The target is the bacterial ribonuclease VapC: MNVVDTSGWLAYFAGEPNAKHFAPALQTPQELVVPTVTLYEVFKVVLRESSESAALQAVAAMQKGTVVDLSPKLALAASKLSLQHALPMADAIILATAQAFEATLWTQDAHFKGLDGVKYVVKK

The starting binder is a nanobody, numbered sequentially along its chain: QVQLQESGGGSVQAGGSLTLSCAASGYDENLNVIGWFRQAPGKENEGVAAITTTVGYTTYADSVKGRFTISRDNAKDTVYLRMNSLKPEDTAIYYCASARWINLDPSTFVYWGQGTQVTVSS

Folding the sequences together gives this model.
């Protein structure tokens, strides 16, 4: 099972150099878990930087994975991770979701560097 | 400076095939995505297909799925549109264009080529 955070999705949709590190996970949707907060963040970035049409296409592609909403249980787990690792709220929710599914978290966001279950690549 | 140059247009009978090429030069994050767009007389510009240059992620308009294939050359800064089973309604000026984000909305594309004519006769 895999989770890709917002940074990995944006690299993929923008064809950035690191897209190749995220592509295997993103091209196996049957093993892909998508936290709803990631939909929010990708939609907002693409809406701001491009158009609503482009943003809707991005989130439609993301929804080929299994979308997971923020439950009360996940919210509490995310709060603990946020304090333990000094993570912003969205990052903590994404990590908590990955841990709940025993998924690998793929990212180029340095907030996650060195954390268990995380595959981090330096943003180029 | 960024430049996009199309080639490969021409005339063909219905059912025929053509391959268009888009040569890109320059470096800009708005070259990470190459798309093909077309404009028929009296119609608005519409997206046909787009590809990311790094991993080859593609998207297609419904009207061309199964007939057209977008691809890229790993060693060259060239993107191709292979058009099979051409129909008269595919007649248009075809443009390559580039953007940061993969999509088929022409309003989001930044750099544009000059266009190449494709004519499909009955």
């Amino acid at each position: 099972m895999n989770v890709v955070d917002t940074s990995g999705w944006l690299a993929y949709f923008a064809g950035e150099p690191n897209a190749k590190h995220f592509a295997p996970a993103l091209q196996t949707p049957q093993e892909l878990v998508v936290p709803t907060v990631t939909l929010y963040e990708v939609f907002k970035v693409v809406l701001r930087e491009s158009s609503e049409s482009a943003a809707l296409q991005a989130v439609a592609a993301m929804q080929k994975g299994t979308v997971v909403d923020l439950s009360p249980k996940l919210a509490l787990a995310a709060s603990k991770l946020s304090l333990q690792h000094a993570l912003p709220m969205a990052d903590a929710i994404i990590l908590a979701t990955a841990q709940a599914f025993e998924a690998t978290l793929w990212t180029q966001d340095a907030h996650f560097k060195g954390l268990d279950g995380v595959k981090y690549v330096v943003k180029k | 400076q960024v430049q996009l140059q199309e080639s490969g247009g021409g005339s063909v009978q219905a059912g025929g095939s053509l391959t268009l090429s888009c040569a890109a030069s320059g470096y800009d994050e708005n070259l990470n995505v190459i798309g093909w767009f077309r404009q028929a007389p009296g119609k608005e510009n519409e997206g046909v297909a787009a590809i990311t240059t790094t991993v080859g992620y593609t998207t297609y308009a419904d009207s061309v799925k199964g007939r057209f294939t977008i691809s890229r050359d790993n060693a060259k800064d060239t993107v191709y549109l292979r058009m099979n089973s051409l129909k008269p309604e595919d007649t248009a000026i075809y443009y390559c264009a580039s953007a940061r984000w993969i999509n088929l909305d022409p309003s989001t594309f930044v750099y544009w080529g000059q266009g190449t004519q494709v004519t499909v006769s009955s």

Every structure and binding effect here is predicted from computer models, not measured.

## Positions 32, 100 and 108

After changing asparagine 32 to histidine, arginine 100 to asparagine and threonine 108 to alanine, how well does this binder bind?

Prediction: Probably far less well. The mutant cannot be placed reliably on the target. Losing Arg100's salt bridges to the target's Glu16 and Glu49 may matter, but the mutations cannot be judged separately.

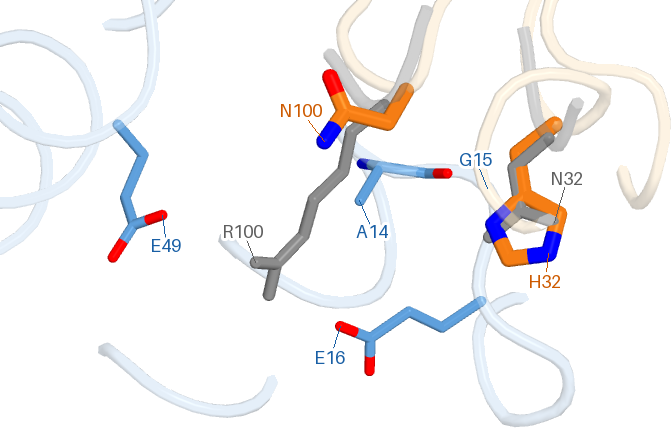
Asparagine 32 to histidine and arginine 100 to asparagine near the target's Ala14, Gly15, Glu16 and Glu49, with old side chains gray, new ones orange and target residues blue. Only one of the repeated predictions is pictured each time, with dashes for its possible hydrogen bonds; only those that persist from model to model count as bonds in the text.

## Positions 32, 101 and 105

What does changing asparagine 32 to threonine, tryptophan 101 to leucine and aspartate 105 to asparagine do to the binder's affinity?

Prediction: Lowers it sharply. In CDR3, Trp101 lies against the target's Leu10, Phe13, Ala14, Val45, Val46, Glu49 and Ser50, while leucine reaches only Phe13, Ala14 and Val46. The salt bridge to the target's Glu16 also goes. New hydrogen bonds from the binder's Thr32 and Asn105 apparently cannot compensate.

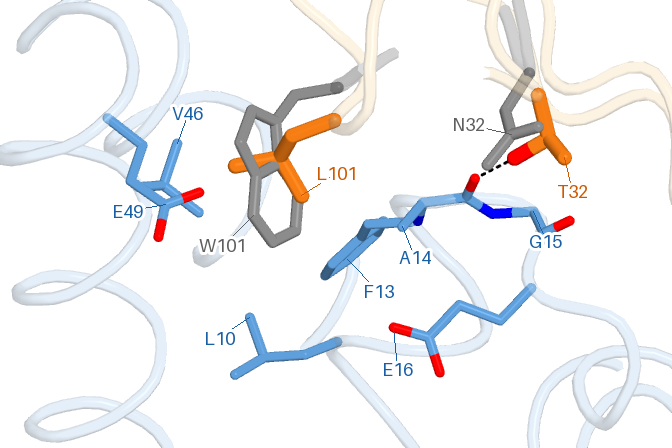
Tryptophan 101 to leucine and asparagine 32 to threonine, with target residues including Leu10, Phe13, Ala14 and Val46.

## Position 52

Would changing threonine 52 to aspartate hurt how this binder sticks?

Prediction: Yes, badly. Thr52, in CDR2, rests on the target's Gly15, and the mutant has no dependable binding mode. A charge may be costly to bury so close to the target's backbone.

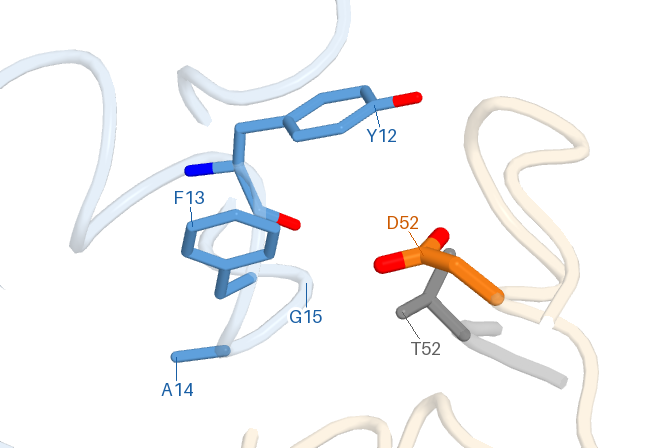
Threonine 52 to aspartate beside target residues Tyr12 through Gly15.

## Positions 100, 102 and 105

Does changing arginine 100 to alanine, isoleucine 102 to leucine and aspartate 105 to phenylalanine strengthen binding?

Prediction: No, it gets much weaker, and the complex becomes uncertain. Alanine cannot form salt bridges, and leucine may disturb Ile102's packing and backbone hydrogen bond with the target's Phe13.

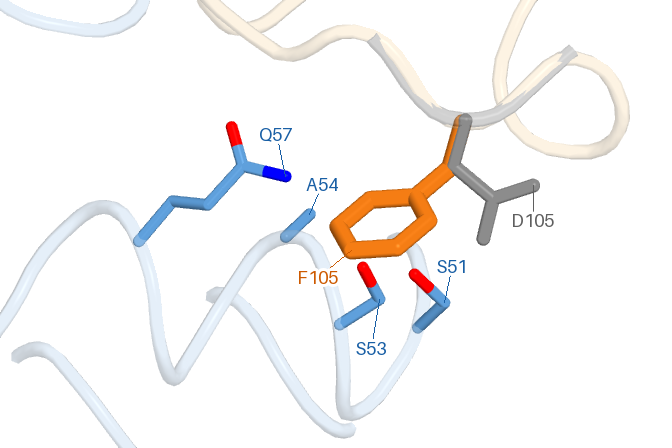
Aspartate 105 to phenylalanine, overlaid on the earlier pose near the target's Ser51, Ser53, Ala54 and Gln57.

## Position 57

Does the tyrosine 57 to phenylalanine mutant bind more or less avidly than the running best?

Prediction: Less avidly. The CDR2 ring still meets the target's Tyr12 and Phe13, and now Ala61 too. These contacts don't explain the drop, though it suggests the hydroxyl is useful.

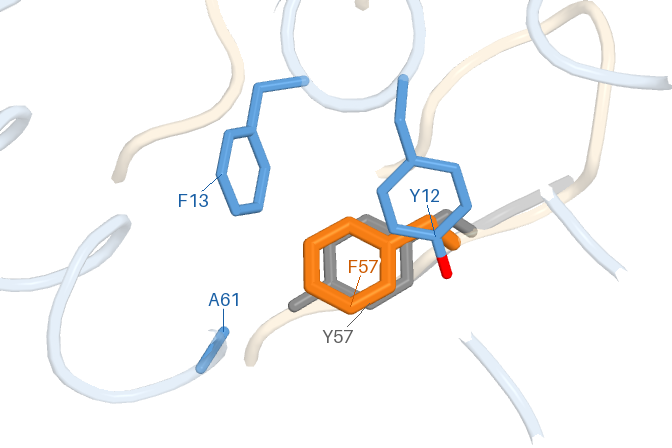
Tyrosine 57 to phenylalanine beside the target's Tyr12, Phe13 and Ala61.

## Position 54

After changing threonine 54 to valine, how well does this binder bind?

Prediction: Probably better. Swapping a hydroxyl for a methyl gives up a hydrogen bond to the backbone of the target's Gly15, and valine only grazes that loop. But the binder's Thr53 now settles against Gly15, so CDR2 may sit more comfortably. This mutant becomes the running best.

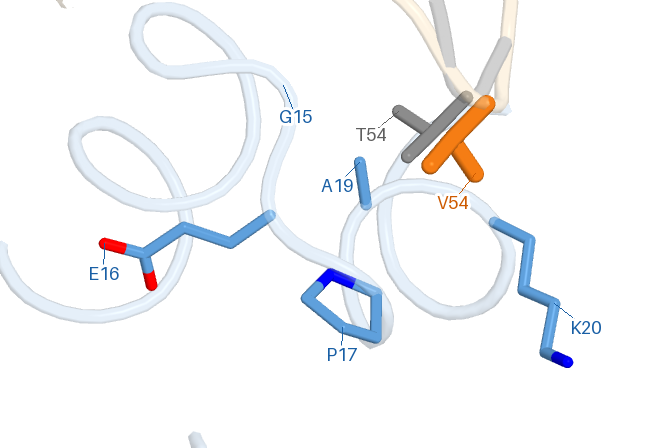
Threonine 54 to valine near the target's Gly15, Glu16, Pro17, Ala19 and Lys20.

## Positions 54, 102 and 105

What does changing valine 54 to aspartate, isoleucine 102 to tyrosine and aspartate 105 to threonine do to affinity?

Prediction: Lowers it greatly, leaving no convincing complex. Asp54 could repel the target's Glu16, tyrosine could crowd its Phe13, and threonine might lose the hydrogen bond Asp105 now makes to its Ser51.

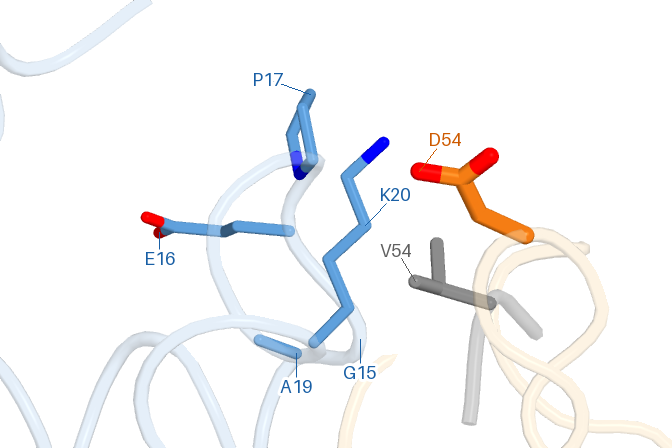
Valine 54 to aspartate near the target's Gly15, Glu16, Pro17 and Lys20.

## Positions 52, 104 and 108

Would changing threonine 52 to histidine, leucine 104 to tryptophan and threonine 108 to leucine hurt binding?

Prediction: Yes, severely, and the binder's placement is unclear. All the new side chains are larger, so crowding is plausible, perhaps at the target's Gly15 or where Leu104's backbone hydrogen-bonds to the target's Gln57.

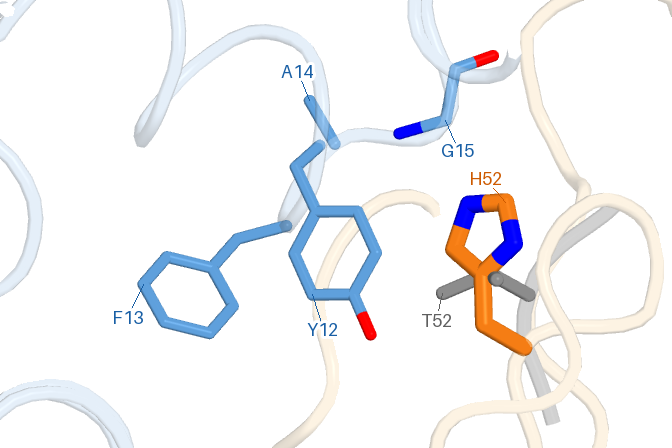
Threonine 52 to histidine beside target residues Tyr12 through Gly15.

## Position 54 again

Does changing valine 54 to leucine strengthen binding?

Prediction: No, it gets far weaker. Valine's light contact around the target's Pro17 gives way to a complex that cannot be modelled with confidence. Being hydrophobic is apparently not enough here, and the contacts offer no further explanation.

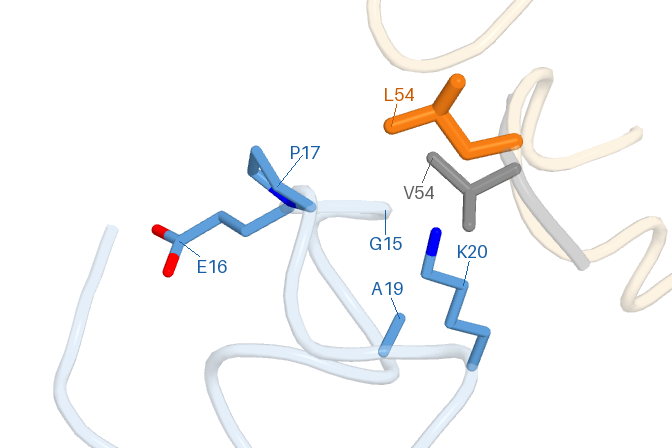
Valine 54 to leucine near the target's Gly15, Glu16, Pro17 and Lys20.

## Positions 53, 57 and 108

With threonine 53 to aspartate, tyrosine 57 to leucine and threonine 108 to asparagine, does the mutant bind more or less avidly?

Prediction: Much less avidly. The binder's Asn108 gains hydrogen bonds to the target's Ser50 and Ser51, but Asp53 only skims its Gly15, and Trp101 leaves its Ser50. Leu57 still touches the target's Tyr12 and Phe13, though perhaps less snugly than a flat ring.

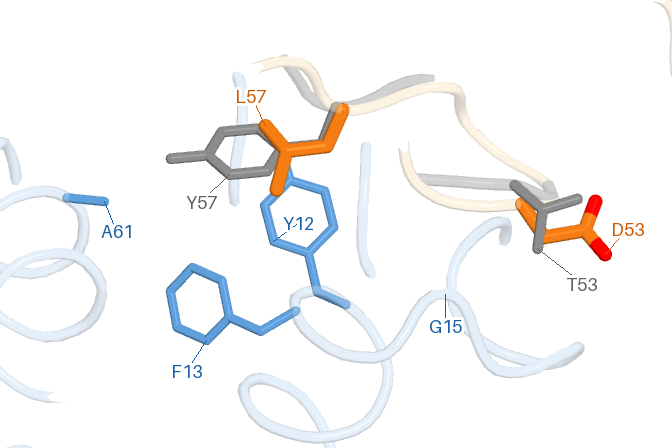
Tyrosine 57 to leucine and threonine 53 to aspartate near the target's Tyr12, Phe13, Gly15 and Ala61.

## Position 57 again

After changing tyrosine 57 to proline, how well does this binder bind?

Prediction: Probably far less well. Proline keeps the target's Tyr12 but loses Phe13. The binder's Val55 also leaves the target's Tyr12 and Ala19, and Val54 replaces Thr53 against its Gly15, suggesting that CDR2 shifts.

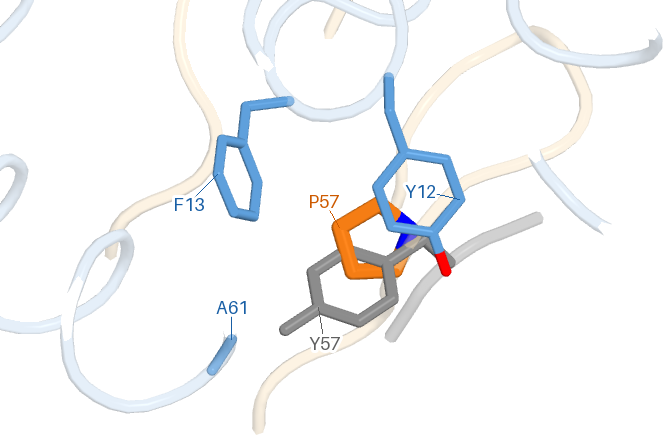
Tyrosine 57 to proline beside the target's Tyr12, Phe13 and Ala61.

## Positions 100 and 109

What does changing arginine 100 to lysine and phenylalanine 109 to tyrosine do to affinity?

Prediction: Raises it. Lysine drops the salt bridge to the target's Glu16 but keeps the one to Glu49, which also gains a hydrogen bond from the binder's Trp101. Neither ring at binder position 109 steadily touches the target, though an indirect effect is possible. Both mutations join the running best.

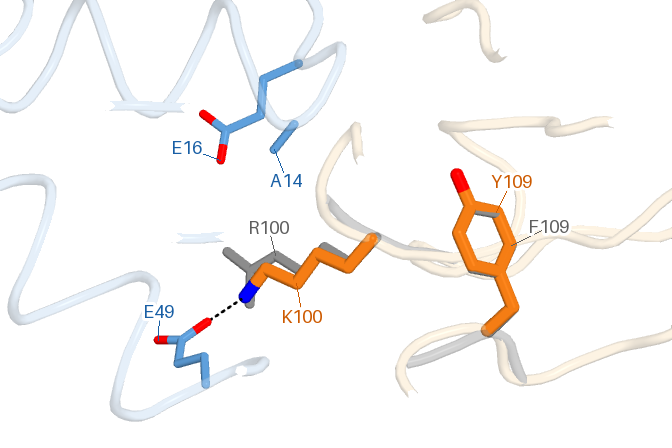
Arginine 100 to lysine and phenylalanine 109 to tyrosine, with the target's Ala14, Glu16 and Glu49.

## Position 28

Would changing aspartate 28 to serine hurt how this binder sticks?

Prediction: No, likely no real effect. This CDR1 position makes no lasting contact with the target either way. The running best keeps aspartate.

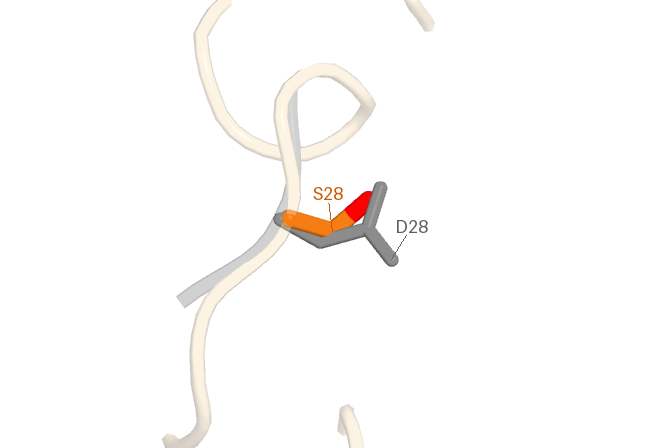
Aspartate 28 to serine, with no target residue close enough to draw.

## Positions 57 and 104

Does changing tyrosine 57 to aspartate and leucine 104 to glutamine strengthen binding?

Prediction: No, it weakens greatly, and no trustworthy arrangement emerges. A short, charged side chain is probably a poor partner for the target's aromatic Tyr12 and Phe13, although Gln104 may share the blame.

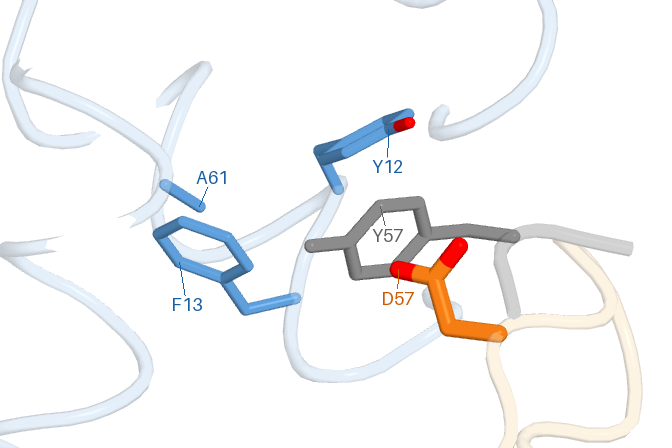
Tyrosine 57 to aspartate beside the target's Tyr12, Phe13 and Ala61.

## Position 30

Does the asparagine 30 to aspartate mutant bind more or less avidly than the running best?

Prediction: About equally avidly. Neither residue holds on to the target. The binder's Asn32 loses its hydrogen bond to the target's Ala14, and Thr53 leaves its Gly15, at no evident cost. The running best is unchanged.

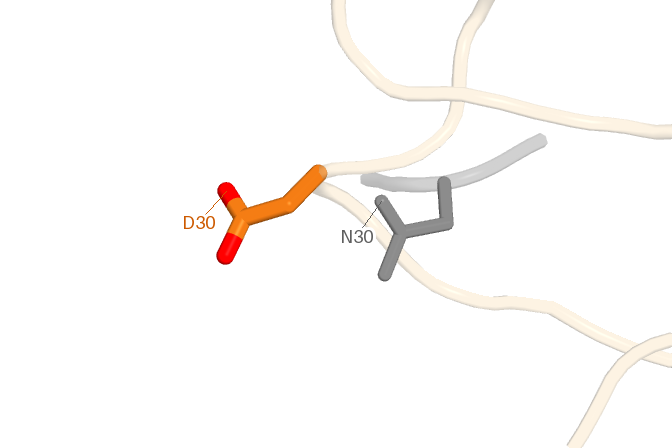
Asparagine 30 to aspartate, with the old binder overlaid on the new pose and no target residue near enough to draw.

## Back to position 54

After changing valine 54 to tyrosine, how well does this binder bind?

Prediction: Probably about as well as before. Valine now lies against the target's Pro17 and Lys20, whereas tyrosine meets Glu16 and Pro17, and some neighboring contacts slip. Since this big ring is tolerated, bulk alone is unlikely to explain the leucine result. Valine stays.

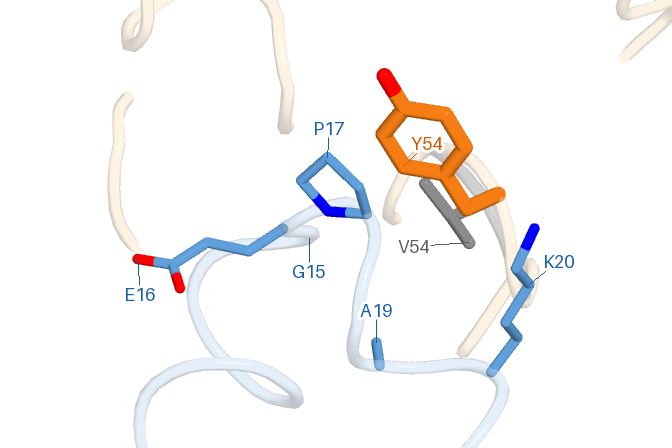
Valine 54 to tyrosine near the target's Glu16, Pro17 and Lys20.

## Positions 57 and 100

What does changing tyrosine 57 to isoleucine and lysine 100 to arginine do to affinity?

Prediction: Lowers it steeply. Arginine regains the salt bridge to the target's Glu16, but isoleucine misses its Phe13, and the binder's Thr53, Val54 and Val55 all shed contacts. Given the earlier mutants at position 57, the missing ring is the likelier cause.

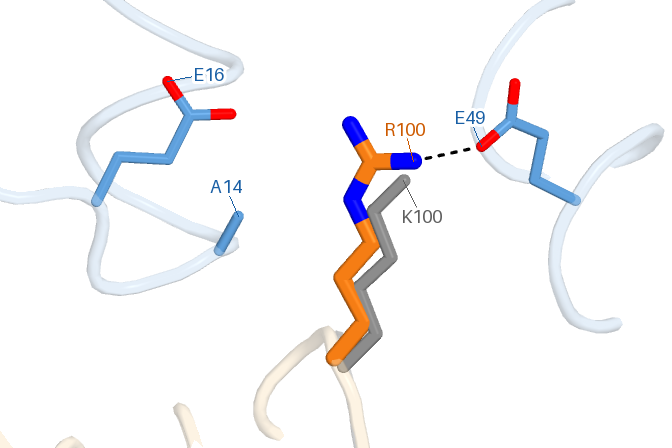
Lysine 100 to arginine near the target's Ala14, Glu16 and Glu49.

## Positions 30, 32 and 101

Would changing asparagine 30 to aspartate, asparagine 32 to arginine and tryptophan 101 to phenylalanine hurt binding?

Prediction: No, it should help. Phe101 gives up the target's Val45, Glu49 and Ser50 but keeps Phe13, Ala14, Val46 and, unlike leucine, Leu10. The binder's Arg32 trades a hydrogen bond to the target's Ala14 for a loose approach to the loop bearing Glu16, where positive charge may be welcome. Asp30 made little difference alone, but no single mutation can claim the gain. All are carried forward.

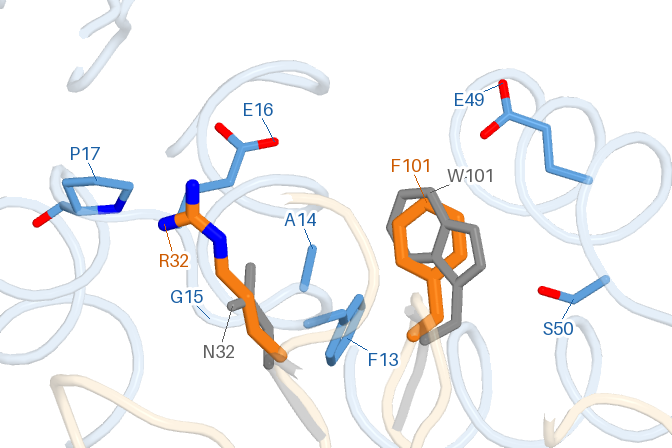
Tryptophan 101 to phenylalanine and asparagine 32 to arginine, with target residues including Phe13, Ala14, Glu16 and Glu49.

## What VapC wants from a binder

That last mutant is the overall best: QVQLQESGGGSVQAGGSLTLSCAASGYDEDLRVIGWFRQAPGKENEGVAAITTVVGYTTYADSVKGRFTISRDNAKDTVYLRMNSLKPEDTAIYYCASAKFINLDPSTYVYWGQGTQVTVSS

It differs from the start at Asp30, Arg32, Val54, Lys100, Phe101 and Tyr109, has a confidently modelled interface, and is predicted to bind far better.

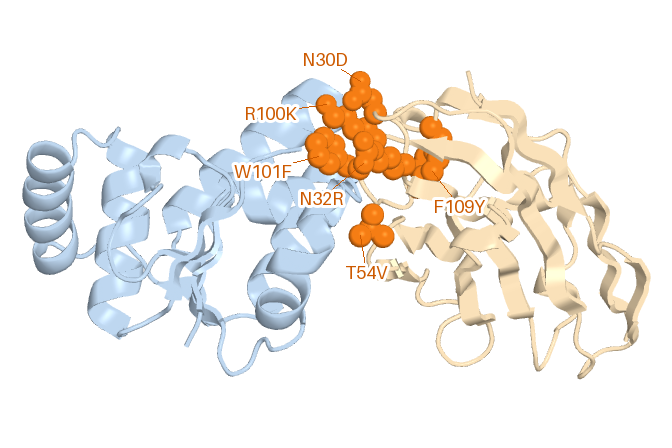
The final complex, with the target pale blue, the binder pale orange and side chains that differ from the start as orange spheres.

The predictions favor a binder built around the target's Phe13. They prefer tyrosine at binder position 57, against the target's Tyr12 and Phe13, and an aromatic ring at 101, against its Leu10, Phe13, Ala14 and Val46. The binder's Ile102 adds packing and a backbone hydrogen bond to Phe13, while a positive residue at 100, lysine in the best design, pairs with the target's Glu49.

Around that core, the favored design keeps small, uncharged threonines at 52 and 53 against the target's Gly15, valine at 54, and Val55 against the target's Ala19, Lys20 and Ala23. Its Leu104 backbone and Asp105 hydrogen-bond to the target's Gln57 and Ser51, respectively. Binder positions 28 and 30 look tolerant.

The predictions argue against replacing Tyr57, or putting aspartate at 52 or leucine at 54. Removing the charge at 100 or the ring at 101 also looks risky, though those changes come only in combinations. Extra hydrogen bonds and salt bridges are no guarantee, since every predicted improvement here gives one up.